Mutations in a minibinder against a DUF1877 family protein

The surface this binder covers is made of a few strands and their neighbouring helices and loops, with acidic side chains scattered among aromatic and aliphatic ones. It belongs to a DUF1877 family protein from Alphaproteobacteria.

Target sequence: MGMVMYLRRATIADIARLQADPRGVPDFVFDDAAPEQDLVEFDKAWQALHFMLTGEAYGMGHALGIIAEETPMQSSDGIGSLEYSIVPPERMVTFDAALKSLDDGSLAQRYDPAAMAAQDVYLADSFLNEGPEALEYILQGVPALRRFAASCADAGCGAIRVLA

Starting minibinder, 91 residues: MKKEVLKDLKNRINAARKYFKEIYEESESEKNKELAKEALKEVKKAEKAYNKLKKSGKKIDIDILQALQKDFRFLKRIYFQMENAPPLEGF

This is the structural model for those sequences.
Amino acid sequence: MGMVMYLRRATIADIARLQADPRGVPDFVFDDAAPEQDLVEFDKAWQALHFMLTGEAYGMGHALGIIAEETPMQSSDGIGSLEYSIVPPERMVTFDAALKSLDDGSLAQRYDPAAMAAQDVYLADSFLNEGPEALEYILQGVPALRRFAASCADAGCGAIRVLA
Amino acid sequence: MKKEVLKDLKNRINAARKYFKEIYEESESEKNKELAKEALKEVKKAEKAYNKLKKSGKKIDIDILQALQKDFRFLKRIYFQMENAPPLEGF
């Protein structure tokens, strides 16, 4: 079974509330009443996109590394729990600035399925077999990610990162 | 990549159908049964979108894919609203 990575925009108050009671994380992240633009997902392309942004399958300290950095994941409590972590507001500011400096063409040129496979990036063997059509799949969430990052940075918000 | 994406989506739809059908038929919780009934309606919407994606030519139609992703997010929302639900598998 593969997993999907999501990012949900969260104010400082949201983050404090969820840290105090992690049982609220699933309802917060998947709240159907929240604006659509406050959640972005990468389907099963999340690690490939992270690799294209950073050059690594996982990684810490990279300005573009919010999708799959090695921050410890936490579990929400209770039955049906999910794994999550917090991206603080200052990281969203850094990420947005770095992402604005990387245009779509430059990002697409980083596509290297052989390098992904060498680092055991999720689905890398499939990307290696499929060629350029896989690139469209990997990049499908990038327009929404750019808007999400700008929105978080402009509002001083962080994000909840969820693996589900 | 279209073949791989379609295989994954079909497996996720089938897993969701099985999961919510079992809850609708077997759960002792009326709340969970009603949520599962709602989820099964959304599974049918996902099946229709999957068929459109399959028929849409050789390339992945990103707009249809994103509609399917929204269907799966709705199903996850329903799952997390359930009480004492079995662990989520496969979607």
């Amino acid at each position: 079974m593969g997993m999907v990575m999501y990012l949900r925009r969260a104010t400082i108050a949201d983050i404090a509330r969820l840290q105090a009671d992690p049982r609220g994380v699933p309802d917060f992240v998947f709240d159907d009443a929240a604006p659509e633009q406050d959640l972005v997902e990468f389907d099963k392309a999340w690690q490939a996109l992270h690799f294209m942004l950073t050059g690594e399958a996982y990684g810490m300290g990279h300005a573009l590394g919010i999708i799959a950095e090695e921050t410890p994941m936490q579990s929400s409590d209770g039955i049906g729990s999910l794994e999550y972590s917090i991206v603080p507001p200052e990281r969203m500011v850094t990420f947005d600035a770095a992402l604005k400096s990387l245009d779509d063409g430059s990002l697409a040129q980083r596509y290297d399925p052989a390098a992904m496979a060498a680092q055991d990036v999720y689905l890398a063997d499939s990307f290696l077999n499929e060629g350029p059509e896989a690139l469209e799949y990997i990049l499908q969430g990038v327009p929404a990610l750019r808007r999400f990052a700008a929105s978080c940075a402009d509002a001083g918000c962080g994000a909840i990162r969820v693996l589900a | 990549m279209k073949k791989e994406v379609l295989k994954d989506l079909k497996n996720r739809i089938n897993a969701a159908r099985k999961y919510f059908k079992e809850i609708y038929e077997e759960s002792e919780s009326e709340k969970n049964k009603e949520l599962a009934k709602e989820a099964l309606k959304e599974v049918k919407k996902a099946e229709k979108a999957y068929n459109k994606l399959k028929k849409s030519g050789k390339k992945i139609d990103i707009d249809i894919l994103q509609a399917l992703q929204k269907d799966f997010r709705f199903l996850k929302r329903i799952y997390f609203q359930m009480e004492n639900a079995p662990p989520l598998e496969g979607f």

Every structure here is a model, and every effect on binding comes from a computed interface score rather than a measurement. Each step mutates the reference, meaning the best design so far, and is ranked against it.

Step 1. Problem: On the binder's third helix, Lys59 grazes target Glu133 and Glu136, while Arg77 rests on target Phe30 and Asp32. What do K59N and R77F do together? Solution: The score is essentially unchanged, and the reference stays. Phe77 keeps both neighbours and adds target Asp31, suggesting that this position can do without a positive charge.

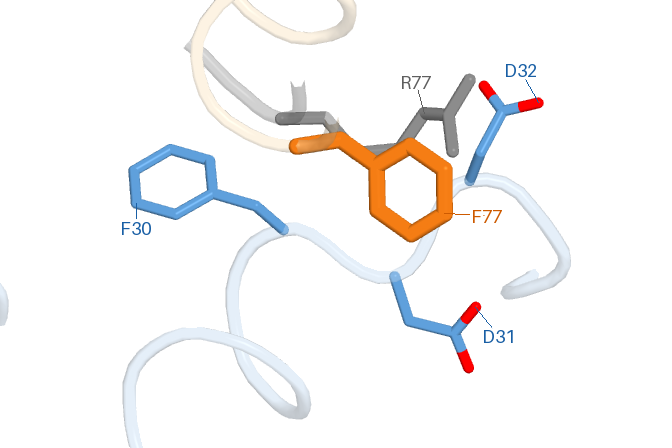
R77F beside target Phe30, Asp31 and Asp32, with the old side chain gray, the new one orange and target residues blue. Dashes in these pictures mark polar contacts in a single prediction; the discussion ignores those that don't recur across predictions.

Step 2. Problem: Binder Phe80, on the third helix, sits against target Pro26, Phe30, Gly80 and Leu82. What if F80R accompanies K59H, at the lightly touching Lys59? Solution: The variant is far inferior by the score and is dropped. It cannot be placed reliably on the target. A charge in a nonpolar patch is a plausible cause, though the two mutations are not separated.

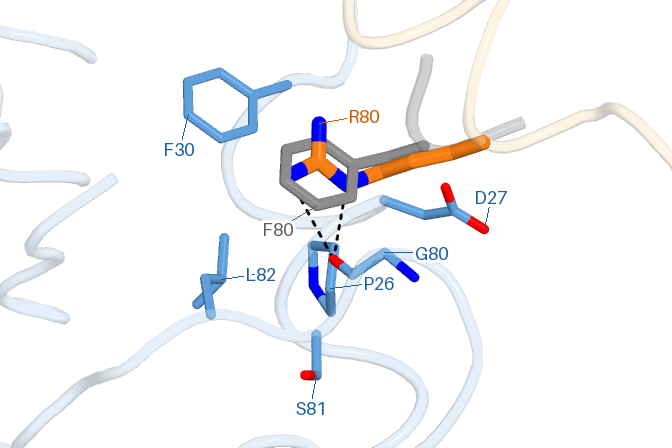
F80R with target Pro26, Phe30, Gly80 and Leu82.

Step 3. Problem: Asn84, in a binder loop, only brushes target Ile79. Does N84D matter? Solution: It performs about like the reference in silico and is not kept. Asp84 has no lasting target contact, as might be expected at the rim of an interface.

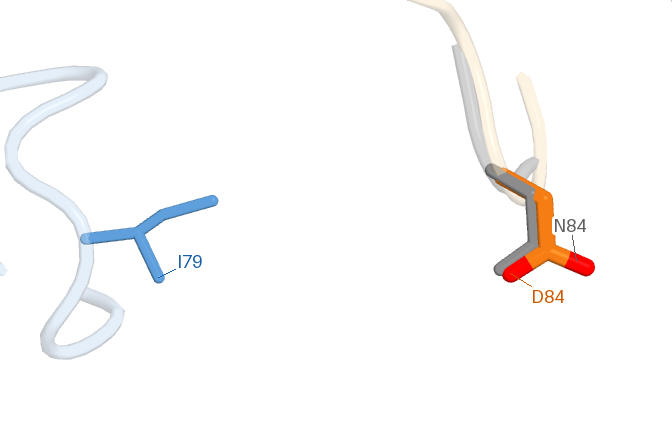
N84D near target Ile79.

Step 4. Problem: Binder Met1 lies against target Phe127, Glu130, Glu133, Ala134 and Tyr137. Arg73, on the binder's third helix, touches target Tyr6 and Leu39 and forms salt bridges with Glu36 and Glu41. How does M1D with R73Y fare? Solution: It is expected to be a much weaker binder and is discarded. No dependable bound arrangement emerges. Either placing an acid near glutamates or removing the arginine's salt bridges could be responsible.

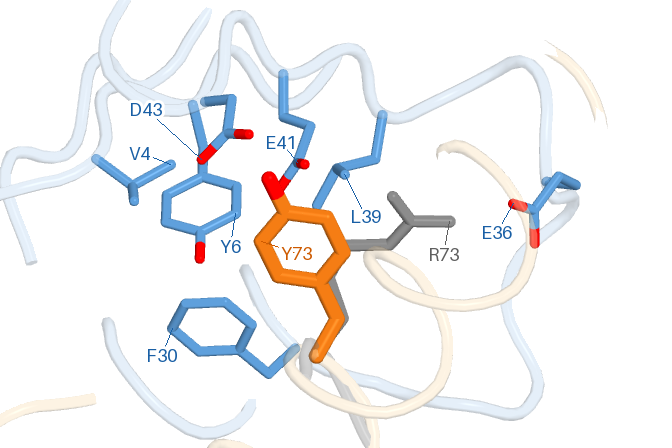
R73Y, laid onto the earlier design's pose, with target Tyr6, Glu36, Leu39 and Glu41.

Step 5. Problem: Ile60, on the binder's third helix, scarcely reaches target Glu136, and binder Asn84 brushes target Ile79. What comes of I60L plus N84D? Solution: The pair outperforms the reference in silico and replaces it. Leu60 settles against target Tyr137, and binder Glu4 gains a hydrogen bond to target Ser126. Since N84D alone changes little, I60L is the likelier contributor, although the new packing need not be the reason.

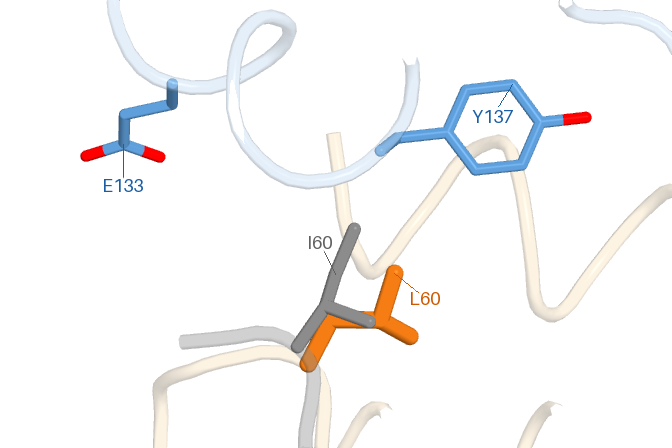
I60L with target Glu133 and Tyr137.

Step 6. Problem: Binder Leu60 now touches target Tyr137, and Glu89, in a binder loop, grazes the target's Met1. What about L60H with E89Y? Solution: This variant is superior by the score, and both mutations carry forward. His60 has no steady partner, and Tyr89 still only grazes the target. Elsewhere some contacts appear and others vanish, leaving the gain unexplained.

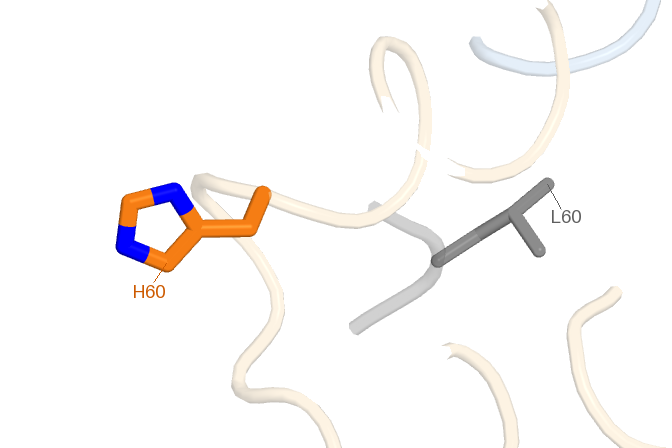
L60H, with the old binder laid onto the new pose and no target residue near enough to draw.

Step 7. Problem: Leu9, on the binder's first helix, makes no consistent contact with the target. What does L9K do? Solution: The result is expected to be a stronger binder and becomes the reference. Lys9 forms a salt bridge with target Asp43, which binder Arg12 also engages. The long, positive side chain probably helps by pairing with an acid that leucine cannot use.

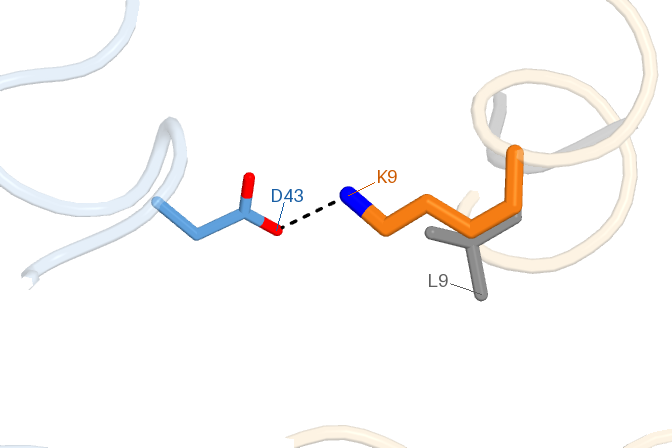
L9K with target Asp43.

Step 8. Problem: Lys58, on the binder's third helix, skims target Glu133 and Glu136. Does K58N shift the ranking? Solution: By the score the two designs are about level, so Lys58 stays. Asn58 has no stable target contact, and the lysine's glancing approach to those acids apparently contributes little.

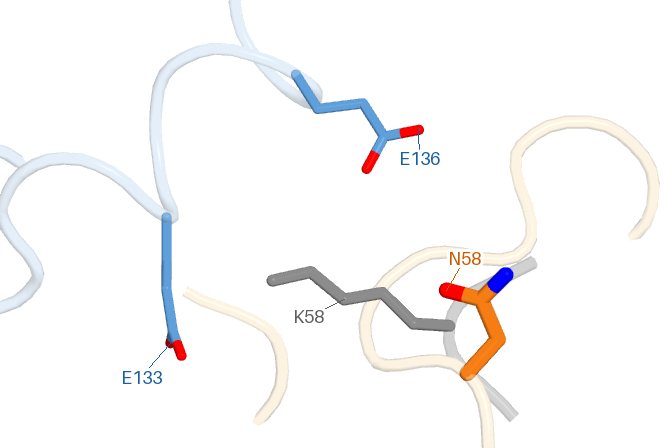
K58N with target Glu133 and Glu136.

Step 9. Problem: Gln69, on the binder's third helix, lies against target Glu41 and Asp43 and hydrogen-bonds to target Gln140. How does Q69M compare? Solution: It underperforms in silico and is set aside. Met69 touches all three residues but loses the hydrogen bond. This polar spot seems to suit an amide better than a nonpolar chain of similar size.

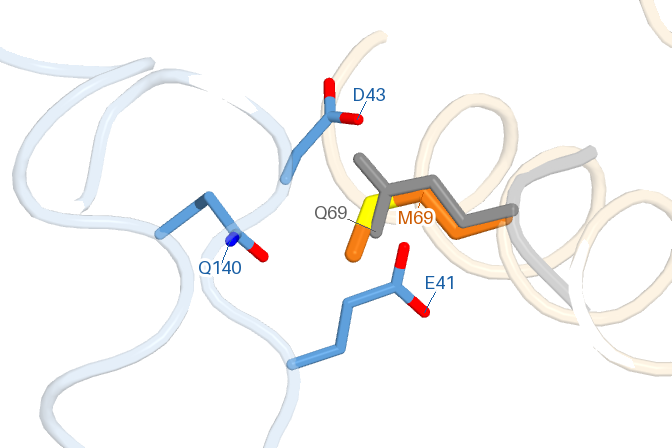
Q69M with target Glu41, Asp43 and Gln140.

Step 10. Problem: Binder Arg73 contacts target Tyr6 and Leu39 and pairs with Glu41. Further along the same helix, Tyr79 leans on target Gly80. What follows from R73M and Y79N? Solution: Much weaker binding is predicted, and neither is kept. Met73 retains only Leu39, while Asn79 loses touch with the target. The missing salt bridge is a likely cost, but the lost tyrosine packing may share the blame.

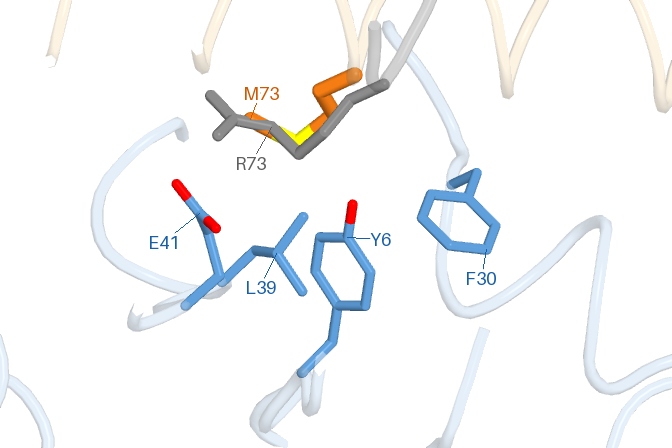
R73M with target Tyr6, Phe30, Leu39 and Glu41.

Step 11. Problem: Binder Phe80 spans target Pro26, Phe30, Gly80, Ser81 and Leu82. What is the effect of F80L? Solution: Leucine is inferior by the score, so phenylalanine remains. Leu80 keeps the three nonpolar partners but no longer reaches target Gly80 or Ser81. Hydrophobicity alone appears insufficient, with the broad ring covering the patch more fully.

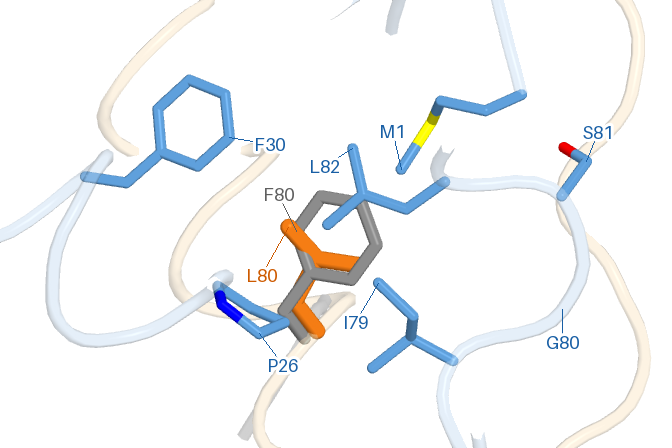
F80L with target Pro26, Phe30, Gly80, Ser81 and Leu82.

Step 12. Problem: Lys76, on the binder's third helix, rests on target Phe30 and hydrogen-bonds to target Tyr6 and the backbone of Ala164. Where does K76W rank? Solution: It underperforms by a wide margin in silico and is rejected. Trp76 touches Phe30 and Ala164 but makes neither hydrogen bond, and binder Arg12 loses its salt bridge to target Asp43. A bulky ring presumably cannot replace a slender side chain whose tip donates to two partners.

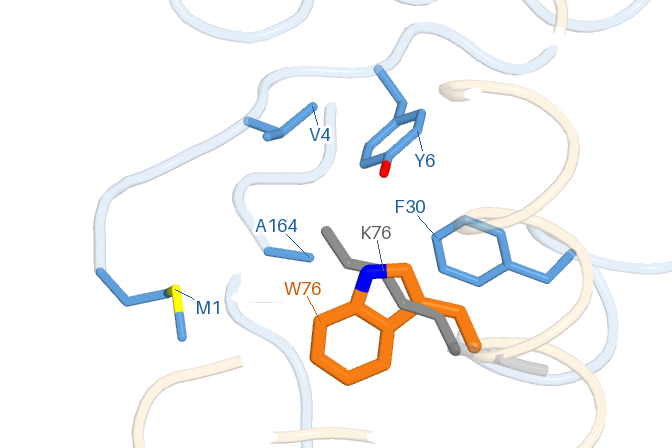
K76W with target Tyr6, Phe30 and Ala164.

Step 13. Problem: Binder Lys9 pairs with target Asp43, while binder Arg77 lies on target Phe30 and pairs with Asp32. What happens with K9S and R77K? Solution: The score puts this variant far below the reference, which stands. Ser9 loses Asp43, and Lys77 keeps its salt bridge but leaves Phe30. Step 7 suggests that the first loss matters, though both may contribute.

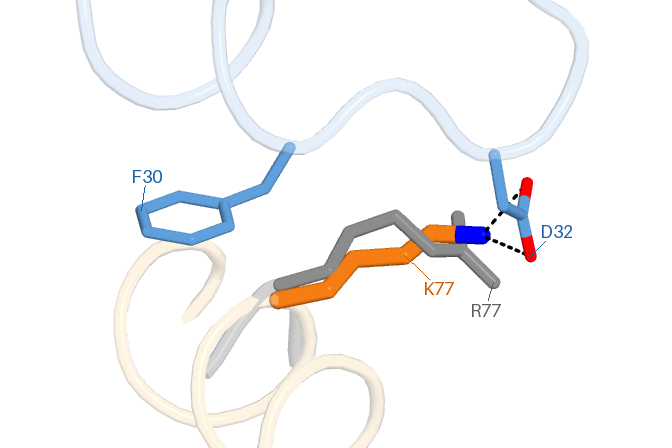
R77K with target Phe30 and Asp32.

Step 14. Problem: Binder Phe80 covers the patch around target Pro26, Phe30 and Leu82, whereas Leu88, in a binder loop, has no regular target partner. What do F80S and L88W yield? Solution: They give what is expected to be a far weaker binder, and are dropped. Ser80 touches only Pro26, Trp88 finds no steady contact, and binder Arg12 loses its salt bridge. Uncovering the patch is the probable cause, consistent with the milder loss from F80L alone.

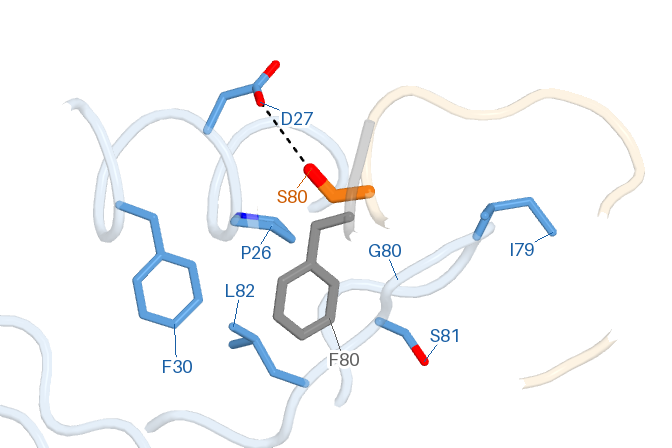
F80S with target Pro26, Phe30, Gly80 and Leu82.

Step 15. Problem: Binder Arg77 offers both packing against target Phe30 and a salt bridge to target Asp32. What does R77L change? Solution: Predicted binding hardly moves, and the reference is retained. Leu77 gives up Asp32 but stays on Phe30. Taken with the phenylalanine and lysine variants, this suggests that nonpolar contact here can make up for losing the charge.

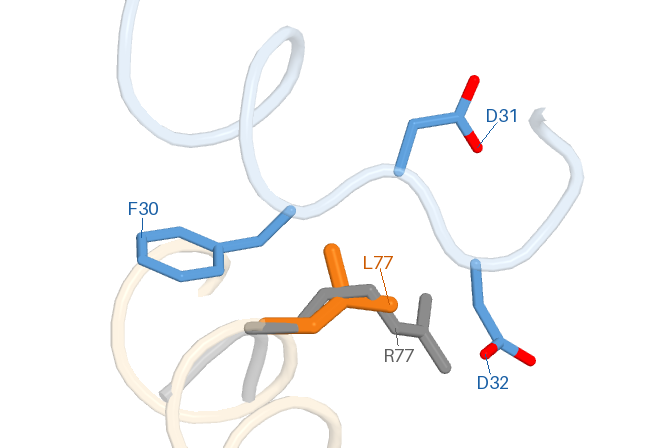
R77L with target Phe30, Asp31 and Asp32.

Step 16. Problem: Binder Gln69 sits by target Glu41 and Asp43, hydrogen-bonded to Gln140. How does Q69Y perform? Solution: It is inferior by the score and is not adopted. Tyr69 hydrogen-bonds to both Asp43 and Gln140, but binder Ile62 and Gln66 each lose a contact with target Gln140, and binder Leu65 leaves target Tyr137. Accommodating the larger ring may cost its neighbours more than it gains.

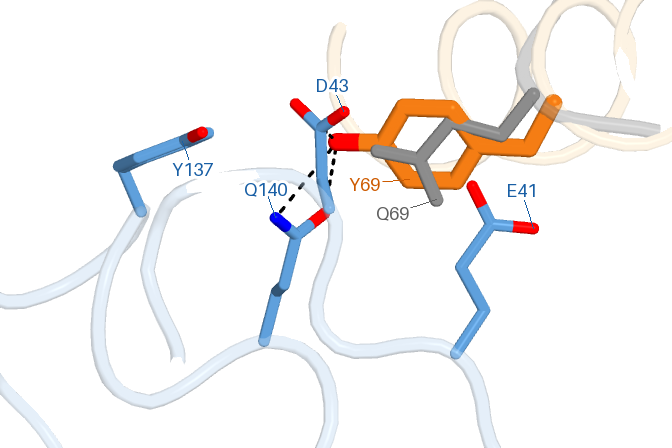
Q69Y with target Glu41, Asp43, Tyr137 and Gln140.

The best design of the series is the reference from step 7. It differs from the start by L9K, I60H, N84D and E89Y, is far superior to it by the score, and has a confidently predicted interface.

Final sequence: MKKEVLKDKKNRINAARKYFKEIYEESESEKNKELAKEALKEVKKAEKAYNKLKKSGKKHDIDILQALQKDFRFLKRIYFQMEDAPPLYGF

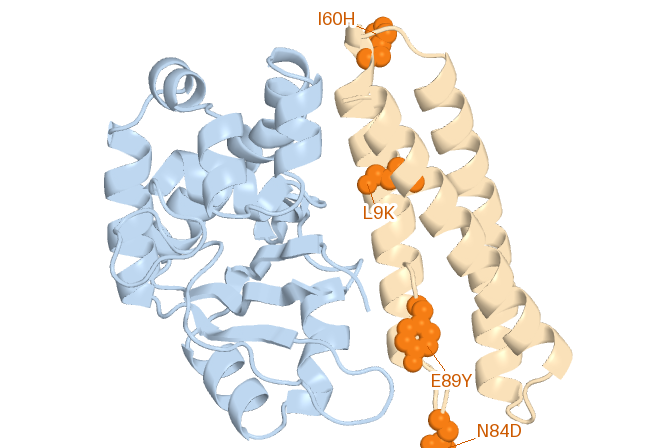
The final complex, with the target pale blue, the binder pale orange and side chains that differ from the start as orange spheres.

What does this target want from a binder? Along the binder's third helix, the predictions favor a broad aromatic ring at position 80 for the patch around target Pro26, Phe30 and Leu82, and a lysine at 76 for target Tyr6 and the Ala164 backbone. They also favor a modestly sized polar glutamine at 69. Arginine at 73, paired with target Glu41, looks important, although it is only changed alongside other mutations. Position 77 accepts arginine, leucine or phenylalanine, all of which reach target Phe30.

On the binder's first helix, the predictions favor a positive side chain at 9, joining Arg12 at target Asp43. Binder Met1 lies against target Phe127 and Tyr137 in the model, but its contribution is not isolated, and neither are those of binder His60 and Tyr89. The changes to avoid, by these predictions, are shrinking or charging position 80, putting a bulky ring at 69 or 76, making 69 nonpolar, and removing the positive charges that face target Glu41 and Asp43.